A nanobody against an HTH marR-type domain-containing protein

The target is an HTH marR-type domain-containing protein from Sphingomonadales, possibly a single domain of it.

Target sequence: MMIDIEIREILEADIAFHSKFGMNFIRPEAKIMFLLKQNGPLSIKETMSFLDLSYRGFYILMRRMIEKGHVYVKADDSDGRVKRLVLAESIMDCS

Starting nanobody: QVQLQESGGGLVQAGGSLRLSCAASGNTYLTNTMGWYRQAPGKEREFVAAIKRNRIPNYADSVKGRFTISRDNAKNTVYLQMNSLKPEDTAVYYCASFFRGYWGQGTQVTVSS

A model of the two together, with the target as the first chain:
Amino acid sequence: MMIDIEIREILEADIAFHSKFGMNFIRPEAKIMFLLKQNGPLSIKETMSFLDLSYRGFYILMRRMIEKGHVYVKADDSDGRVKRLVLAESIMDCS
Amino acid sequence: QVQLQESGGGLVQAGGSLRLSCAASGNTYLTNTMGWYRQAPGKEREFVAAIKRNRIPNYADSVKGRFTISRDNAKNTVYLQMNSLKPEDTAVYYCASFFRGYWGQGTQVTVSS
């Protein structure tokens, strides 16, 4: 509950900063982790829509995060063609 | 805060078309990305489409080619044009903004065979 409130405030502040200065202060990797913590698993297409990255830039970043063990890809239970990003359990256990 | 109001749902025969609208009010900087989601009874709410303020869209594979998302930035309103509707498109359609932080009440779309 309190962690979710803090993430929401951080994300809102980043949007407000971007609207005023044209830049984000949260690194894209951290933004993905915050979004997954807040929302649970997200489809790859939906996650991409939340970031200010090109298609290629997003996929390079996503692959790097998978290689580092921060996230993994899971097929959606209701439609196996849909792939979802999931925050790794070791990251979810941080306190 | 953002308030989102959907409209345009209804009953339509398979192969038909509907156009949904979502008007946003409140803190409009939180509407940089707006999207449509849908939820059929007993299923998880699923992503359908999103559009950025610069009008770059993204679509779920299941609707690509049949649905078109667009937005009118002056009215802070997004639209979902749904063509070639199938019974499997039957769901409550929700508008969302701020990374799924704000939701409308939803509008029912029913596609009959």

Every structure here is computed, and each statement about binding is drawn from those models without measurement. Numbering is sequential along each chain and follows no antibody scheme.

The starting design sits on a mostly helical surface. In CDR3, F98 and F99 cover target L11 and I15, R100 pairs with target E46, and G101 and Y102 meet target R8. CDR1 lies against target E12, I15 and A16, and CDR2 against target S49. From the framework, Y37 and F47 contact target E46, while D61 pairs with target K45.

1. Mutating R to Y at position 100 of the nanobody is expected to give a much weaker binder. The arginine rests against target N39 and forms a salt bridge with target E46. Tyrosine cannot supply that charge, which may be why the variant has no reliable placement on the target. The starting design remains the current lead.

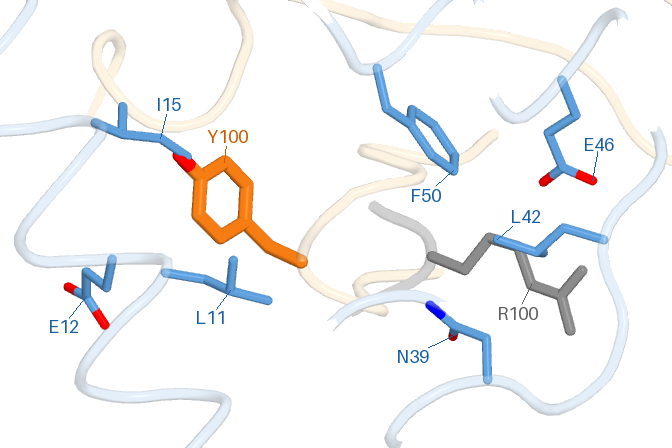
R to Y at position 100, overlaid on the earlier pose, with the old side chain gray, the new one orange and target residues, including N39 and E46, blue. Each close-up shows one of several predicted models, with close polar atoms joined by dashes; the text goes by what most predictions agree on, which may be fewer bonds.

2. With T to I at position 31, in CDR1, the prediction is a weaker binder. The threonine has no consistent contact with the target, and the variant's pose is uncertain, so the contacts do not explain the loss.

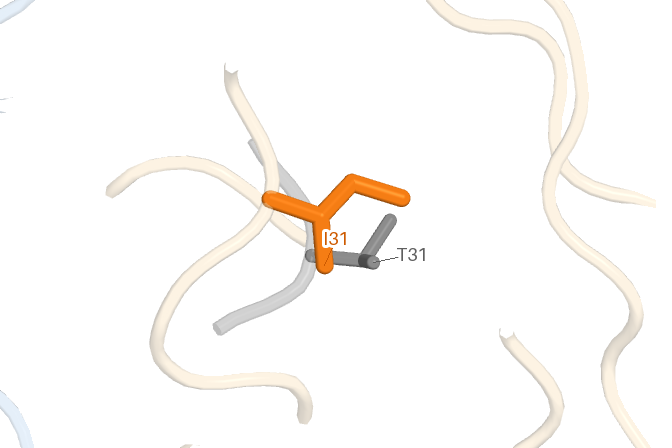
T to I at position 31, with no target residue near enough to draw.

3. The variant with G to R at position 101, in CDR3, is expected to be a stronger binder and becomes the current lead. Glycine's backbone hydrogen bond to target R8 gives way to side-chain packing against that residue, and binder Y102 also loses its hydrogen bond to it. The added packing may outweigh both these losses and the closeness of two positive charges.

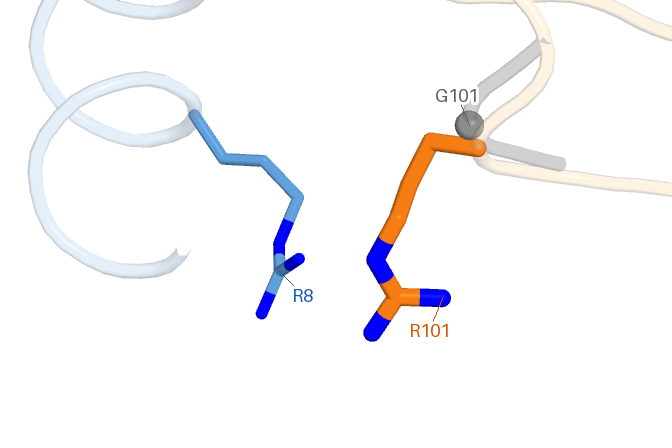
G to R at position 101, beside target R8.

4. Changing F to W at position 99 yields a much weaker predicted binder. The phenylalanine sits among target L11, I15, K31, L35 and F50, a largely hydrophobic pocket. With tryptophan no convincing pose emerges, suggesting that the double ring is too large for the space.

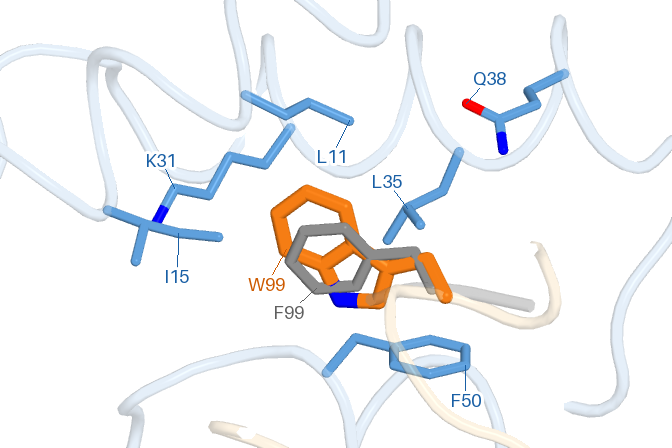
F to W at position 99, with target L11, I15, K31, L35 and F50.

5. R to F at position 100 is expected to make a far weaker binder. In the current lead, the arginine lies along target N39 and L42 while pairing with target E46. Phenylalanine offers a carboxylate neither charge nor a hydrogen bond, a likely reason the variant cannot be placed with confidence.

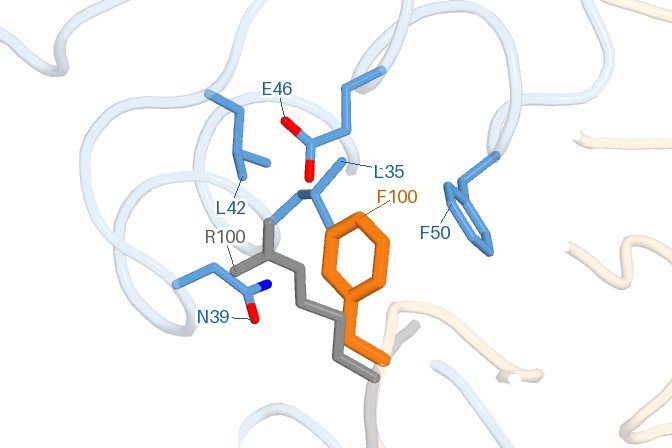
R to F at position 100, with target N39, L42 and E46.

6. Mutating Y to H at position 29, in CDR1, leaves predicted binding about the same, and the current lead is kept. Tyrosine leans on target E12 and hydrogen-bonds to it, whereas histidine only grazes target I15. The tyrosine's contacts therefore seem to contribute little.

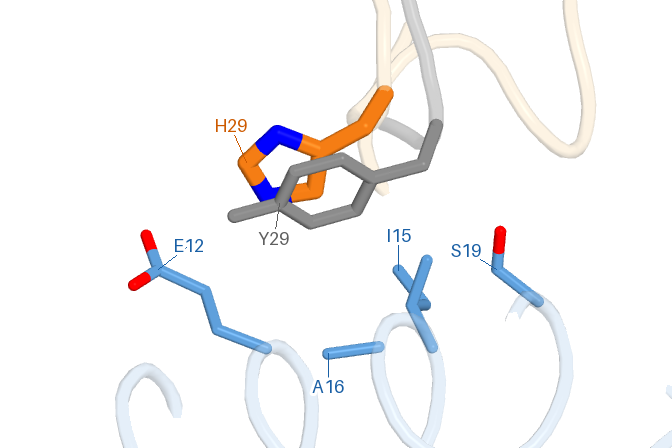
Y to H at position 29, with target E12, I15, A16 and S19.

7. A change of F to W at position 98 is expected to produce a weaker binder. Both rings lie against target R8, L11, E12 and I15, while elsewhere binder E44 loses its salt bridge to target R84. The larger ring gains no new partners and may shift how the nanobody sits, though the contacts do not settle the cause.

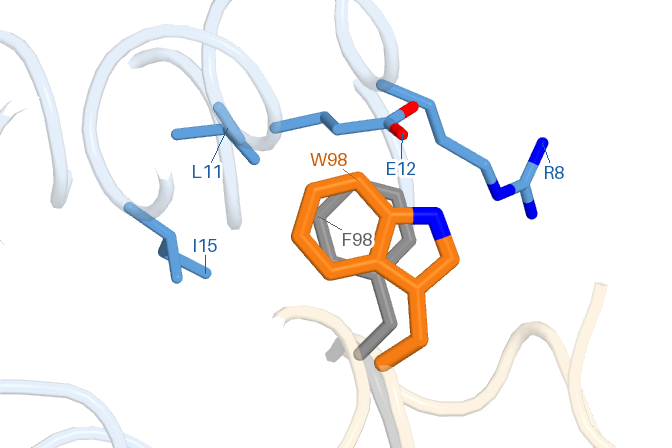
F to W at position 98, with target R8, L11, E12 and I15.

8. The variant carrying R to K at position 101 is predicted to bind about as well as the current lead, which keeps its arginine. Lysine presses against target R8 in the same way, with the same meeting of like charges. The salt bridge from binder E44 to target R84 disappears here too, at no evident cost, so it is probably dispensable.

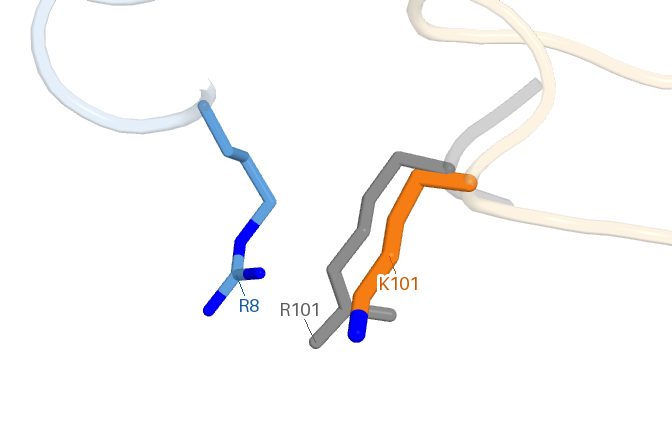
R to K at position 101, beside target R8.

9. With L to G at position 30, in CDR1, a much weaker binder is expected. Leucine rests on target E12, and the glycine variant has no dependable pose. Removing the side chain gives up that packing and may also loosen the loop.

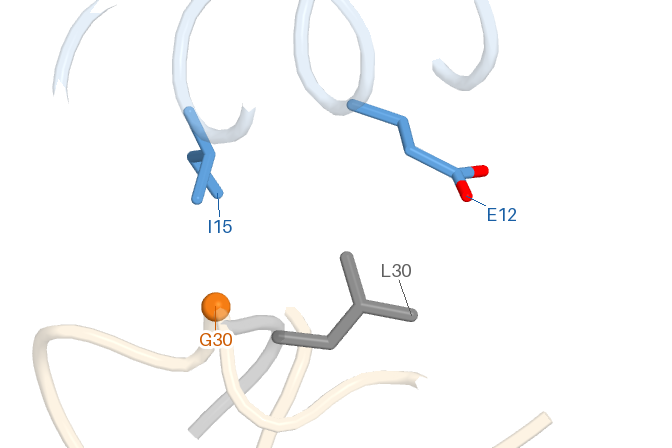
L to G at position 30, overlaid on the earlier pose, with target E12 and I15.

10. Mutating R to A at position 101 gives a weaker predicted binder. Alanine hardly reaches target R8, against which arginine packs. Since removing the like charge brings no net benefit, and lysine substitutes well, the position appears to favor a long side chain, perhaps specifically a basic one.

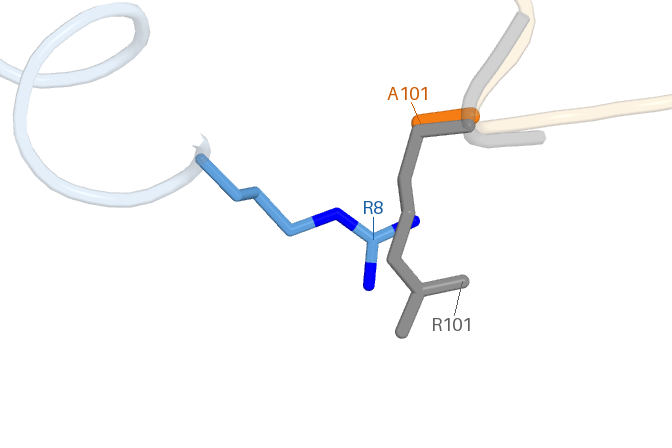
R to A at position 101, beside target R8.

11. K to T at position 52, in CDR2, is expected to make a weaker binder. Lysine lies across target S49 and hydrogen-bonds to the backbone of target L51. Threonine keeps only a glancing contact with target S49, presumably because it is too short to span the gap.

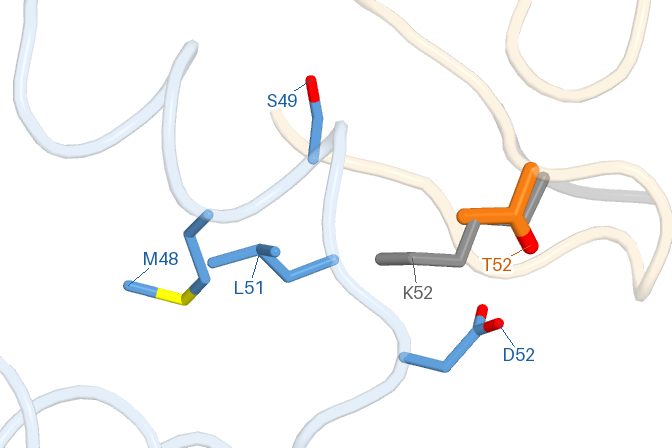
K to T at position 52, with target M48, S49, L51 and D52.

12. The variant with F to Y at position 99 is expected to be a much stronger binder and becomes the current lead. The ring retains its contacts with target L11, I15, K31, L35 and F50. Tyrosine adds a hydrogen bond to target K31, and its backbone bonds to target N39. The hydroxyl probably satisfies a polar partner while preserving the hydrophobic fit of a single ring.

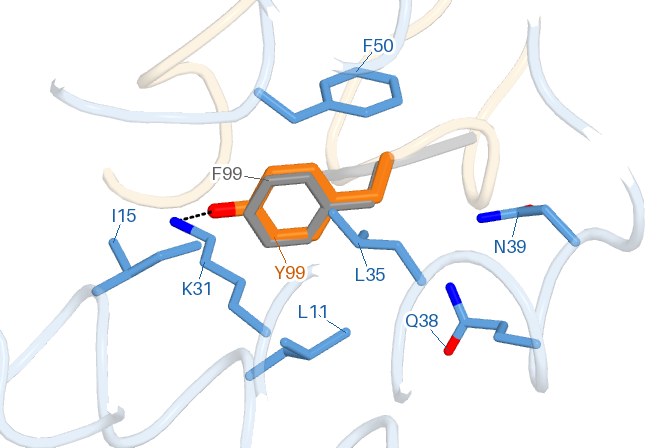
F to Y at position 99, with target L11, I15, K31, L35, N39 and F50.

13. Changing Y to F at position 59, in CDR2, leaves expected binding essentially unchanged and is not carried forward. Either ring only brushes target K45, so this hydroxyl seems to have little role at the interface.

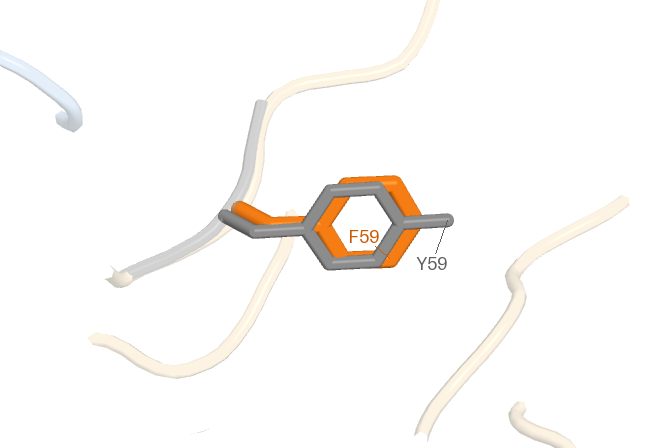
Y to F at position 59, with no target residue near enough to draw.

14. Y to R at position 99 is predicted to give a far weaker binder. Tyrosine fills the pocket and bonds to target K31, whereas the arginine variant finds no reliable pose. A positive charge is probably poorly tolerated among hydrophobic side chains and next to a lysine.

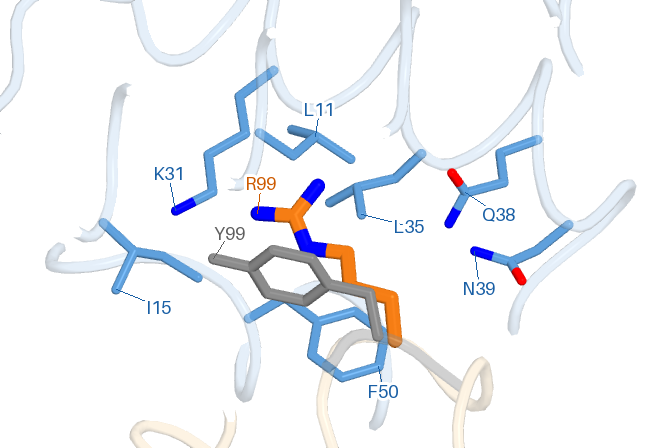
Y to R at position 99, overlaid on the earlier pose, with target L11, I15, K31, L35 and F50.

15. R to Y at position 100, now made in the current lead, is expected to yield a much weaker binder. The arginine that contacts target N39 and L42 and pairs with target E46 is gone, and the placement again becomes uncertain. The gains at neighboring binder positions apparently cannot compensate for the missing charge pair.

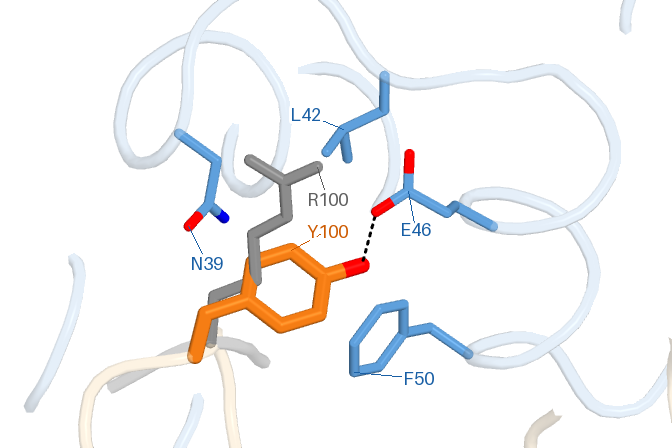
R to Y at position 100, with target N39, L42, E46 and F50.

16. Mutating F to P at position 98 gives what is expected to be a stronger binder, and it becomes the current lead. Of the phenylalanine's partners, target R8, L11, E12 and I15, proline keeps only I15. Elsewhere, binder L30 gains packing on target I15, binder T33 on target S49, and binder K52 adds a hydrogen bond to the backbone of target M48. Hydrogen bonds from binder Y29 to target E12 and from the binder Y99 backbone to target N39 are lost. A compact, rigid residue may let the neighboring loops settle closer.

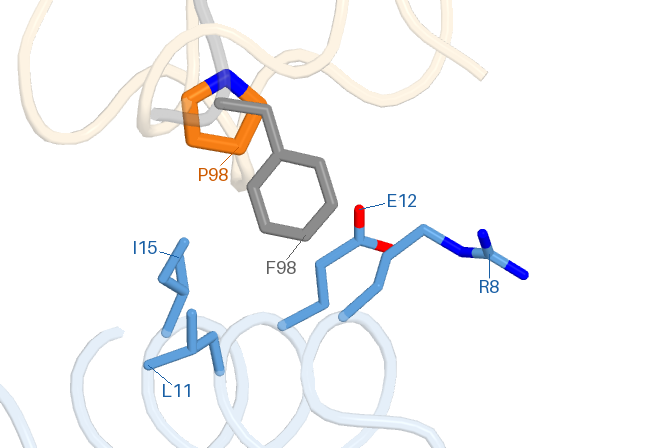
F to P at position 98, with target R8, L11, E12 and I15.

17. With Y to R at position 102, in CDR3, a much weaker binder is expected, and the current lead stands. Tyrosine only skims target E12, yet the variant has no trustworthy pose, so direct contacts do not explain the result. Another positive charge near binder R101 and target R8 is one possible cause.

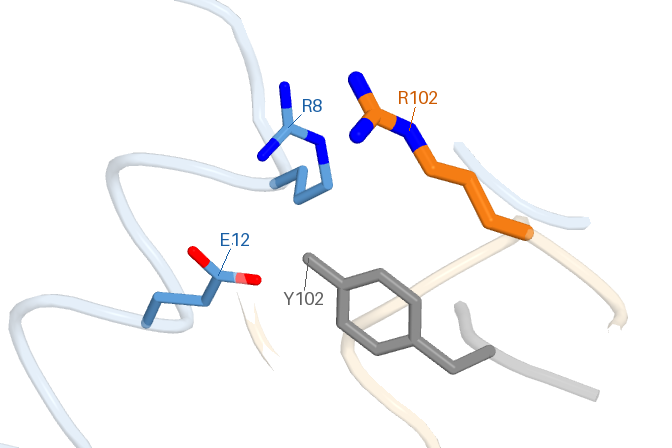
Y to R at position 102, with target R8 and E12.

The best design combines F to P at position 98, F to Y at position 99 and G to R at position 101. It is expected to be a much stronger binder than the starting design, and its interface is modelled with confidence.

Final nanobody: QVQLQESGGGLVQAGGSLRLSCAASGNTYLTNTMGWYRQAPGKEREFVAAIKRNRIPNYADSVKGRFTISRDNAKNTVYLQMNSLKPEDTAVYYCASPYRRYWGQGTQVTVSS

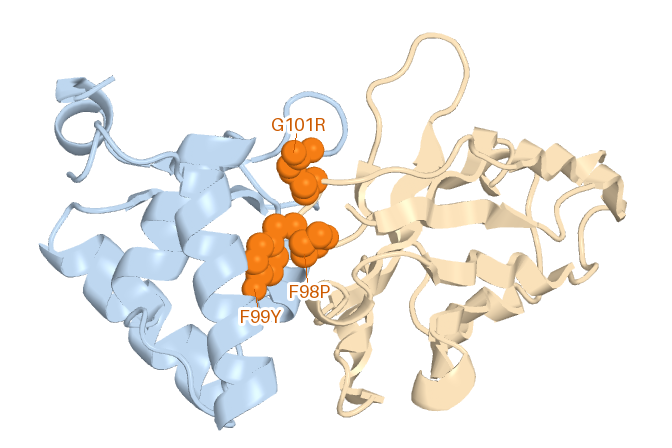
The whole final complex, with the target pale blue, the binder pale orange and the side chains that differ from the start as orange spheres.

The predictions favor an interface centered on the binder's CDR3. Position 99 is best served by tyrosine, which fills the hydrophobic pocket and bonds to target K31, and position 100 by arginine, which pairs with target E46. Position 98 prefers compact proline to the aromatic rings tried. Position 101 suits a long basic side chain against target R8, and in the final model its arginine also forms a salt bridge with target E12. Outside CDR3, the models favor keeping binder L30, T31 and K52, while tolerating histidine at 29 and phenylalanine at 59. They argue against tryptophan at 98 or 99, arginine at 99 or 102, aromatic replacements at 100, and shortened side chains at 30, 52 or 101.